# Nanobody mutations against a DUF559 domain-containing protein

The target is a DUF559 domain-containing protein from Candidatus Nitrosotenuis chungbukensis.

Target sequence: MFSKKKRSEIMSKIKSKNTKLDCSMAKILTKSHFTFRQYPKIFGNPDFVVKKKVVVFCDSSFWHGRNWRKLKQKLSRGNNPQYWVSHIAKNKKRDKMVNKKMRNDGYIVVRFWDTDVYKRPEWCIDEIKKALK

Starting nanobody, numbered sequentially along the chain: QVQLVESGGGSVQAGGSLRLSCAASGVTYKPAGMGWFRQAPGKQREFVAAIKSRRGRTYYADSVKGRFTITRDNAKNTMYLQMDSLKPEDTAVYYCNALALKSFDDLENYWGQGTQVTVSS

The predicted pose of the binder on its target:
């Protein structure tokens, strides 16, 4: 039986994996009748794998540096922006390396911005369909 | 105009706990993310923890992992930092930070004025 502290830690991890963003994508995939697995235990920690072929990442625009040149400029103007700039730059480098390795492992890699998942769900589905062709 | 107000700072003995709060007001749209930074005397401001706008992944500096917990109450537009097992090296001014999305690709950076945390041995 888990202690109160241990149960709280487990629930925190579950909440982190089952974000609103990930739940939204899962609903879209289910409604469109895709065969998929959420949070597969494979390199790169993609949010989904569709038909064991297409890996899907749902990226936060802030944490993955969408429009990085412009975002970097804005972050560099304020107090202590170097920590944010360095942190996001490391995430972007990691994303590129993960994409490359997964493609070399035979996967097709698709990444969606959080805003695209919320505002353009049909476009996200079309992109996955293209990737499966 | 967005304002961030920190509270919960203070003095505590090593091994003790504090809970910081950051209340956001004047927000006309949800921040893309929120976080905590700290600055010790004579040192550069450093990242402590961050959380996505609603419920999302949390990120921690290696020096605080396992001891600090960031949470957010979206209904109150308030972010919390629970600081346990405090050490003298945690002594710093802690700043709340929010990055708000004004449009699809336009972010603004907001800072609180800071709250002092002092950990004595």
């Amino acid at each position: 039986m888990f202690s109160k502290k241990k149960r709280s830690e487990i629930m925190s991890k579950i909440k982190s994996k089952n974000t609103k963003l990930d739940c939204s994508m899962a609903k879209i995939l289910t409604k469109s009748h895709f065969t998929f697995r959420q949070y597969p235990k494979i390199f790169g920690n993609p949010d989904f794998v569709v038909k064991k072929k297409v890996v899907v990442f749902c990226d936060s625009s802030f944490w993955h540096g969408r429009n990085w040149r412009k975002l970097k400029q804005k972050l560099s103007r304020g107090n202590n922006p170097q920590y944010w700039v360095s942190h996001i730059a490391k995430n972007k480098k990691r994303d590129k390396m993960v994409n490359k390795k997964m493609r070399n492992d035979g996967y097709i890699v698709v990444r969606f911005w959080d805003t695209d998942v919320y505002k353009r769900p049909e476009w996200c589905i079309d992109e996955i369909k293209k990737a499966l062709k | 105009q967005v304002q961030l107000v920190e509270s919960g700072g203070g003095s505590v003995q090593a091994g003790g706990s504090l809970r910081l709060s950051c209340a956001a007001s004047g927000v006309t749209y949800k921040p893309a993310g929120m976080g905590w930074f700290r600055q010790a005397p004579g040192k550069q401001r450093e990242f402590v923890a961050a959380i996505k706008s609603r419920r999302g992944r949390t990120y921690y500096a290696d020096s605080v992992k396992g001891r600090f917990t960031i949470t957010r109450d979206n209904a109150k537009n308030t972010m919390y930092l629970q600081m346990d097992s405090l050490k003298p090296e945690d002594t710093a001014v802690y700043y709340c930070n929010a990055l708000a999305l004004k449009s699809f690709d336009d972010l603004e950076n907001y800072w609180g004025q800071g709250t002092q945390v002092t950990v004595s041995s």

All structures and outcomes here come from computed predictions, not from measurements.

## 1. p.Phe104Gly

The starting design is the first template. Its Phe104, in CDR3, has no steady contact with the target. Is p.Phe104Gly expected to increase affinity?

No; a decrease is expected, and the mutant cannot be placed confidently on the target. No lost contact explains this, but glycine may make the loop too flexible to hold its shape.

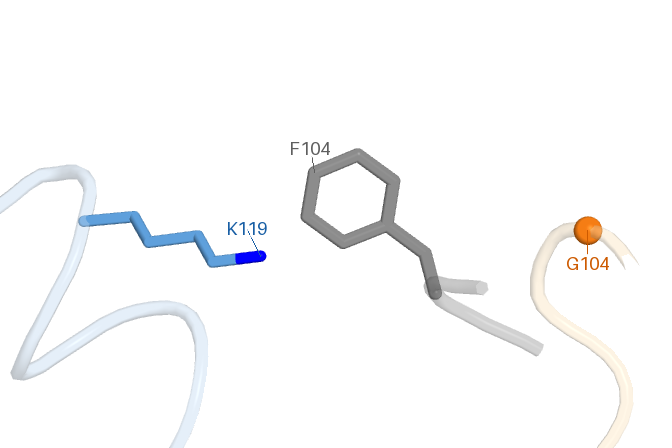
The p.Phe104Gly site near target Lys119, with the old side chain in gray, the new residue in orange and the target in blue. Only one of the repeated predictions is pictured each time, with dashes for its possible hydrogen bonds; the text follows the consensus of the predictions, so the two can differ.

## 2. p.Ala50Ser and p.Asn109Ala

Binder Ala50, in CDR2, rests against target Trp84, while Asn109, in CDR3, has no lasting contact. Do p.Ala50Ser and p.Asn109Ala make the binder stick better?

No, predicted binding worsens, with no reliable binding mode. The aromatic ring may favor a small nonpolar neighbor like alanine, although either mutation could be responsible.

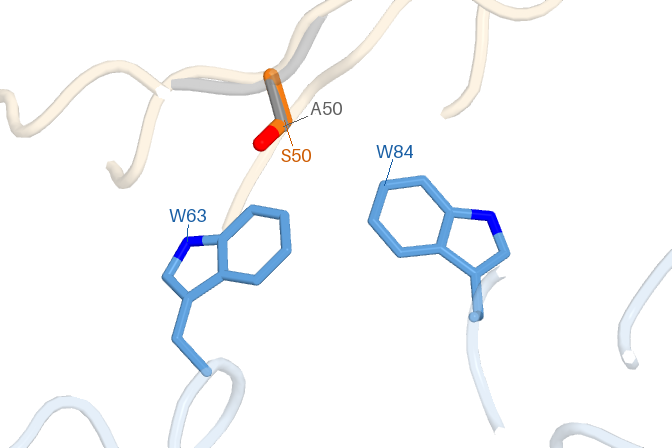
The p.Ala50Ser site with target Trp63 and Trp84.

## 3. p.Tyr59Gly

Binder Tyr59, in CDR2, only grazes target His87. Would the p.Tyr59Gly mutant outcompete the template?

No, it is predicted to lose, and its position on the target is uncertain. The tyrosine ring may cover useful surface or steady CDR2, and glycine can do neither.

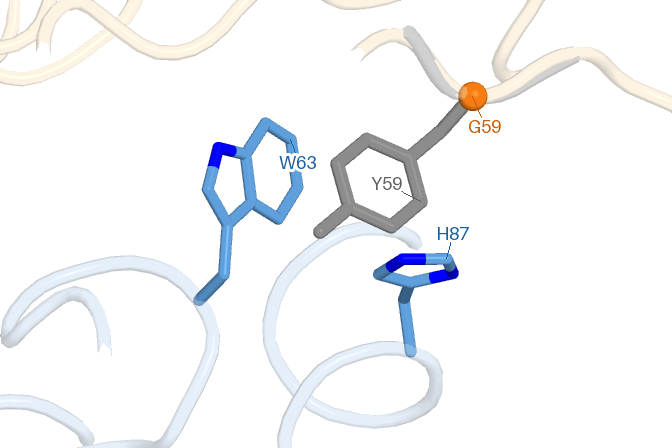
The p.Tyr59Gly site with target Trp63 and His87.

## 4. p.Glu108Tyr

Binder Glu108, in CDR3, makes no consistent contact. Is p.Glu108Tyr expected to raise affinity?

No; affinity is expected to fall, and no dependable complex emerges. The contacts offer no explanation, though losing a negative charge could matter against such a lysine-rich target.

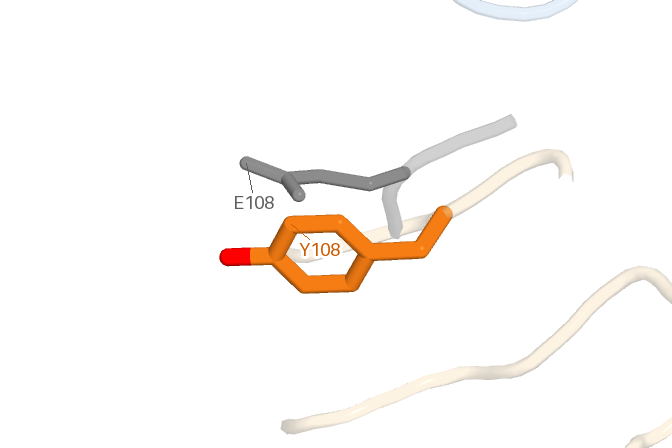
The p.Glu108Tyr site, with no target residue close enough to draw.

## 5. p.Ala50Val and p.Arg57Leu

In the binder's CDR2, Ala50 lies against target Trp84 and Arg57 has no steady partner. Do p.Ala50Val and p.Arg57Leu help the binder hold on?

No, modelled binding is worse, and the placement is unreliable. Branched valine may crowd the tryptophan. Both serine and valine results fit a preference for alanine here, but a second mutation clouds each.

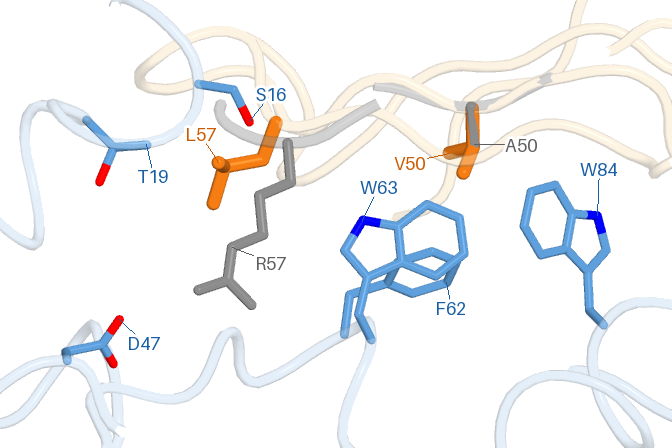
The p.Ala50Val and p.Arg57Leu sites, with target residues including Thr19, Phe62, Trp63 and Trp84.

## 6. p.Arg55Lys

Binder Arg55, in CDR2, brushes target Lys15 and Thr19. Would p.Arg55Lys give the mutant an edge over the template?

No, the template is predicted to win, and the mutant has no clear binding mode. The positive charge remains, so arginine's reach or hydrogen-bonding ability may matter, though such faint contacts are thin evidence.

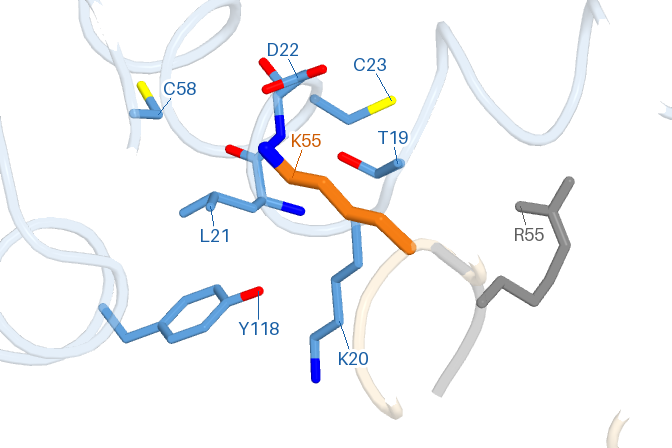
The p.Arg55Lys site, with target residues including Thr19, Asp22 and Tyr118.

## 7. p.Asn109Leu

Binder Asn109, in CDR3, has no stable contact with the target. Is higher affinity expected from p.Asn109Leu?

No; lower affinity is expected, again without a trustworthy placement. Leucine is similar in size but lacks the polar amide, which might help shape the loop. The starting design remains the template.

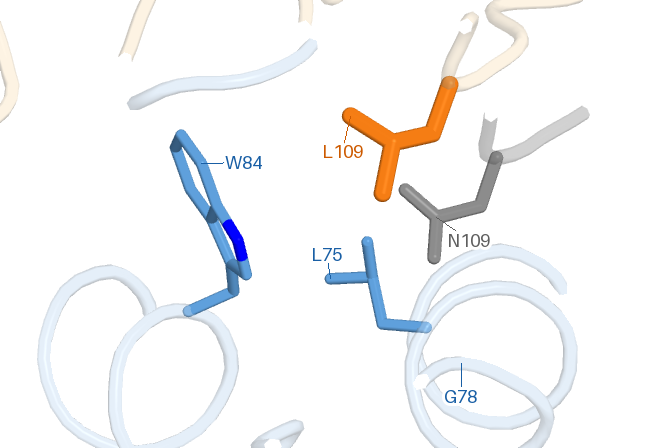
The p.Asn109Leu site with target Leu75, Gly78 and Trp84.

## 8. p.Ala32Asp and p.Arg54Asp

Binder Ala32, in CDR1, lightly touches target Phe62, and Arg54, in CDR2, has no steady contact. Do p.Ala32Asp and p.Arg54Asp make the binder stick better?

Yes, predicted binding improves greatly, and this mutant becomes the template. The binder shifts on the target. Asp32 packs against target Phe62 and forms a backbone hydrogen bond with Trp63, despite lying near the like charge of target Asp114. Asp54 just reaches target Thr19 and Ser60.

Elsewhere, binder Arg45 gains packing against target Pro81, Leu101 against target Ser61, and Asp105 against target Lys70. A more negative binder may suit this basic target, and the shift probably contributes, but neither mutation can be credited alone.

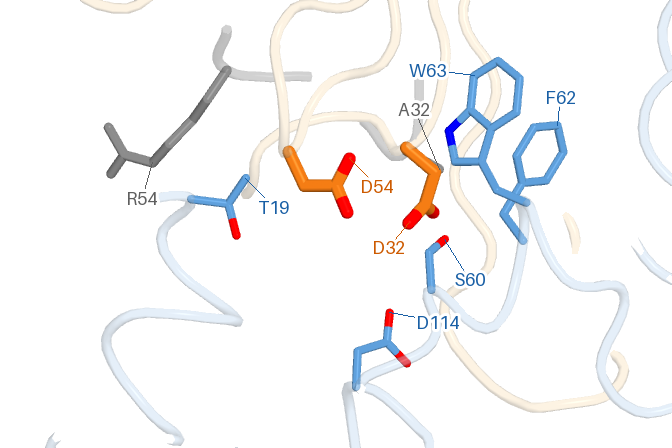
The p.Ala32Asp and p.Arg54Asp sites with target Thr19, Ser60, Phe62, Trp63 and Asp114.

## 9. p.Lys52Asn and p.Asn109Tyr

In the new template, Lys52 of CDR2 lies against target Trp63, and Asn109 of CDR3 grazes target Asn80. Would a mutant with p.Lys52Asn and p.Asn109Tyr outcompete it?

No, it is predicted to lose badly, with no convincing complex. Asparagine may be too short to replace lysine along the tryptophan ring, or tyrosine may disturb CDR3. This pair cannot separate the two effects.

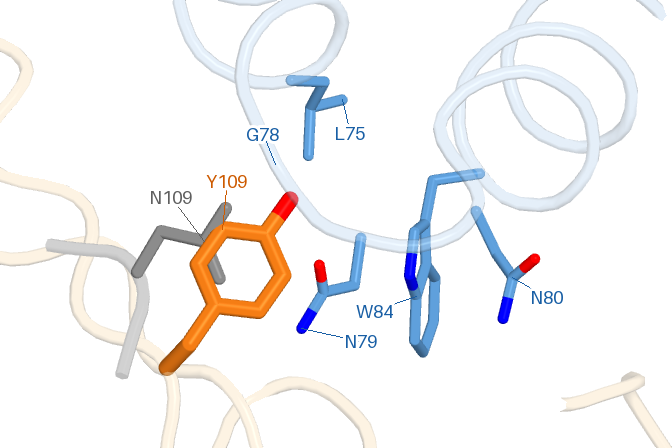
The p.Asn109Tyr site, with target residues including Leu75, Asn80 and Trp84.

## 10. p.Leu99Tyr

Binder Leu99, in CDR3, packs against both Phe62 and Trp84 of the target. Is p.Leu99Tyr expected to increase affinity?

No; a large decrease is expected, and the binding mode becomes uncertain. Leucine probably fits closely against the two aromatic rings, where a longer, rigid side chain with a hydroxyl is hard to accommodate.

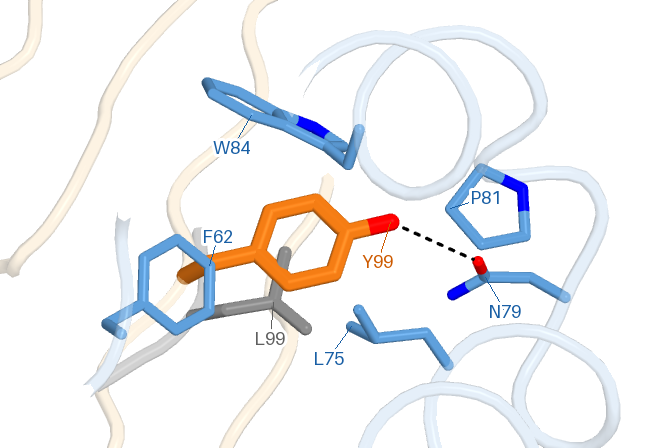
The p.Leu99Tyr site, with target residues including Phe62, Leu75 and Trp84.

## 11. p.Asn109Tyr

Binder Asn109 has only its light contact with target Asn80. Does p.Asn109Tyr on its own improve binding?

No, predicted binding is far worse, with no secure placement. This mutation could therefore account for the result of mutant 9, leaving the effect of p.Lys52Asn unknown. Since leucine also fares worse here, the small polar amide may support the loop in a way that target contacts do not reveal.

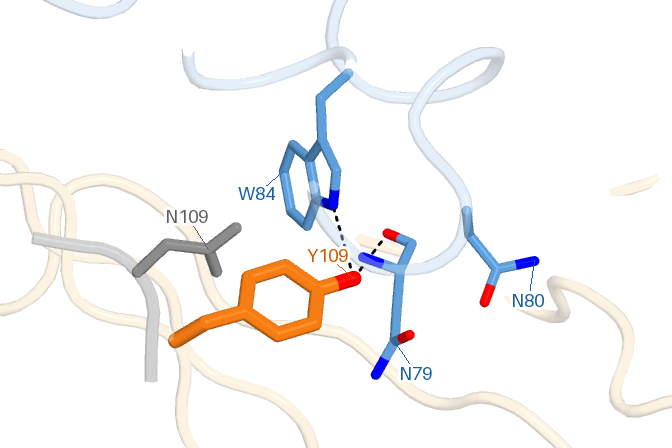
The p.Asn109Tyr site with target Asn79, Asn80 and Trp84.

## 12. p.Tyr59Trp and p.Leu101Pro

Binder Tyr59, in CDR2, now packs against target Trp63 and His87, and Leu101, in CDR3, against target Ser61 and Phe62. Would p.Tyr59Trp with p.Leu101Pro beat the template?

No, the mutant is predicted to fall far behind and cannot be positioned reliably. Tryptophan may be too bulky for the tyrosine's space, while proline shortens the side chain and constrains the backbone. Either could be the cause.

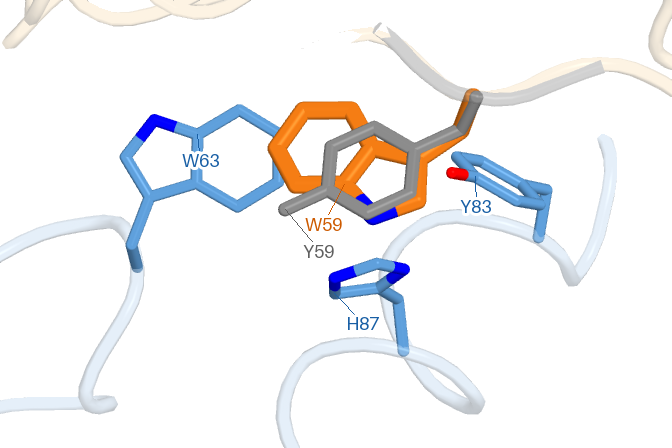
The p.Tyr59Trp site with target Trp63, Tyr83 and His87.

## 13. p.Asp32Asn

Binder Asp32, in CDR1, contacts target Phe62, makes a backbone hydrogen bond with Trp63 and sits near the negative Asp114. Is p.Asp32Asn expected to strengthen binding?

No; much weaker binding is expected, with no well-defined complex. Asparagine keeps the size and removes the possible repulsion, so the listed contacts do not explain the loss. The carboxylate may stabilize the binder's loops or complement the target's overall positive charge.

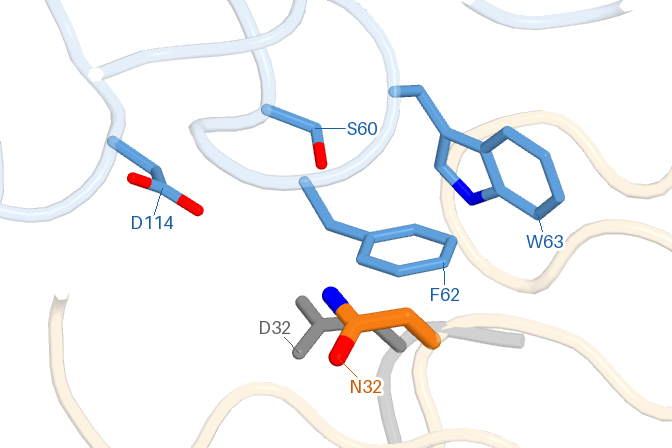
The p.Asp32Asn site with target Ser60, Phe62, Trp63 and Asp114.

## 14. p.Asn97Tyr

Binder Asn97, at the base of CDR3, hydrogen-bonds to target Trp84. Does p.Asn97Tyr make the binder stick better?

No, modelled binding is much worse, and the placement is doubtful. Tyrosine can also form hydrogen bonds, but its hydroxyl lies much farther from the backbone, and its ring probably crowds the tryptophan.

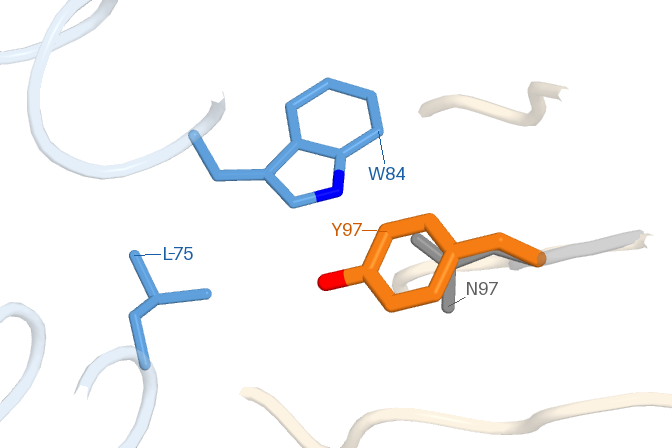
The p.Asn97Tyr site with target Leu75 and Trp84.

## 15. p.Leu99Tyr and p.Leu101Ile

In the binder's CDR3, Leu99 contacts target Phe62 and Trp84, and Leu101 contacts target Ser61 and Phe62. Would a mutant with p.Leu99Tyr and p.Leu101Ile outcompete the template?

No, it is predicted to lose by a wide margin. The binder is modelled on a different patch, where Tyr99 hydrogen-bonds to target Lys101 and Asp105 and packs against target Lys101 and Asn104. Binder Ile101 meets target Phe43 and Lys101. These contacts apparently do not compensate for leaving the aromatic site. Because p.Leu99Tyr alone already causes a large predicted loss, the effect of isoleucine is unresolved.

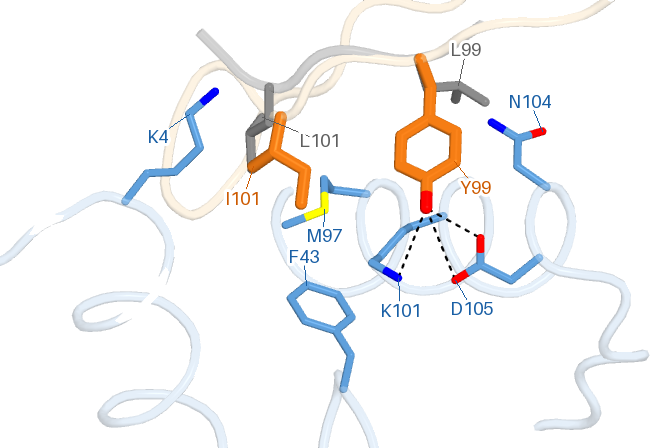
The p.Leu99Tyr and p.Leu101Ile sites, with target residues including Phe43, Lys101, Asn104 and Asp105.

## 16. p.Ser103Asn

Binder Ser103, in CDR3, has no steady contact with the target. Is p.Ser103Asn expected to increase affinity?

Yes, an increase is expected, and the mutation is carried forward. Asn103 has no steady contact either, but neighboring Phe104 gains a backbone hydrogen bond with target Arg66 and packs against target Asp114 and Thr115. Binder Asp32 is no longer close to the like charge of target Asp114.

In exchange, binder Asp105 loses its packing against target Lys70 and its backbone hydrogen bond with target Lys74. The benefit thus seems indirect, perhaps from a loop shape that presents Phe104 better.

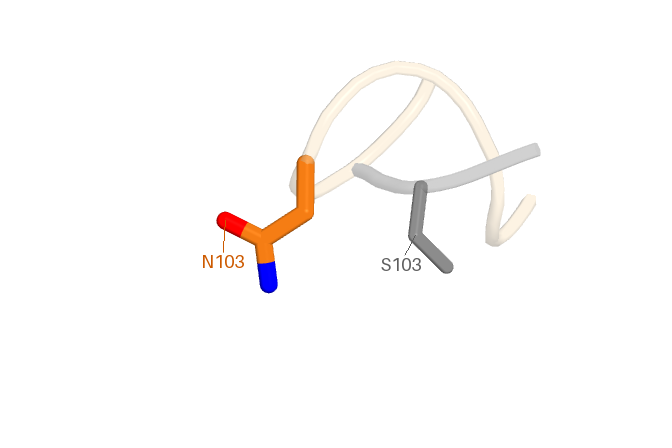
The p.Ser103Asn site, with no target residue close enough to draw.

## What the predictions favor

Mutant 16 is the best design overall. It carries p.Ala32Asp, p.Arg54Asp and p.Ser103Asn, has a confidently modelled interface, and is predicted to bind far better than the starting nanobody.

Final sequence: QVQLVESGGGSVQAGGSLRLSCAASGVTYKPDGMGWFRQAPGKQREFVAAIKSDRGRTYYADSVKGRFTITRDNAKNTMYLQMDSLKPEDTAVYYCNALALKNFDDLENYWGQGTQVTVSS

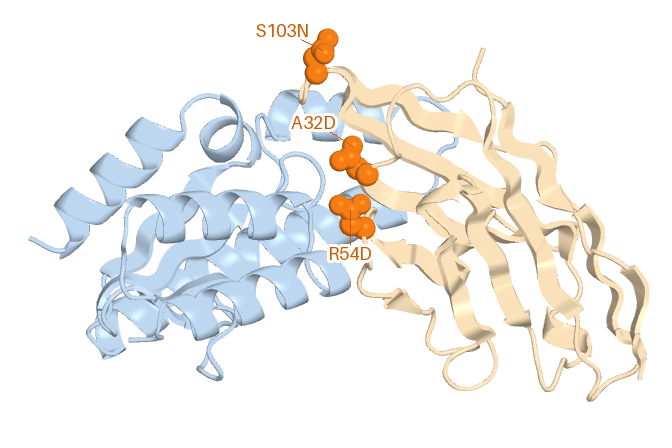
The final complex, with the target in pale blue, the binder in pale orange and the side chains that differ from the start as orange spheres.

The predictions favor close packing around the target's aromatic residues: Phe62 and Trp63 in a loop, and Tyr83 and Trp84 in a helix. Binder Leu99, Leu101 and Leu107 supply aliphatic side chains for Phe62. The long Lys52 and aromatic Tyr59 cover Trp63, while small Ala50 and hydrogen-bonding Asn97 meet Trp84. The binder's framework also takes part, with Phe37 and Phe47 against target Tyr83, and Arg45 and Trp111 against target Pro81.

Around this core, the favored binder is acidic at several positions. Asp32 is strongly preferred to asparagine, Asp54 packs against target Thr19, Asp105 hydrogen-bonds to target Asn67, and Asp106 forms salt bridges with target Lys70 and Lys74. The ring of binder Phe104 extends the interface across target Asp114, Thr115, Tyr118 and Lys119, apparently helped by Asn103.

The predictions argue against tyrosine at binder positions 97, 99, 108 and 109, leucine at 109, lysine at 55, and glycine at 59 or 104. The changes at 50, 52, 57 and 101 appear only in pairs, so the case against them is weaker. Even residues with little target contact call for care, since they may hold the loops in the shape this target favors.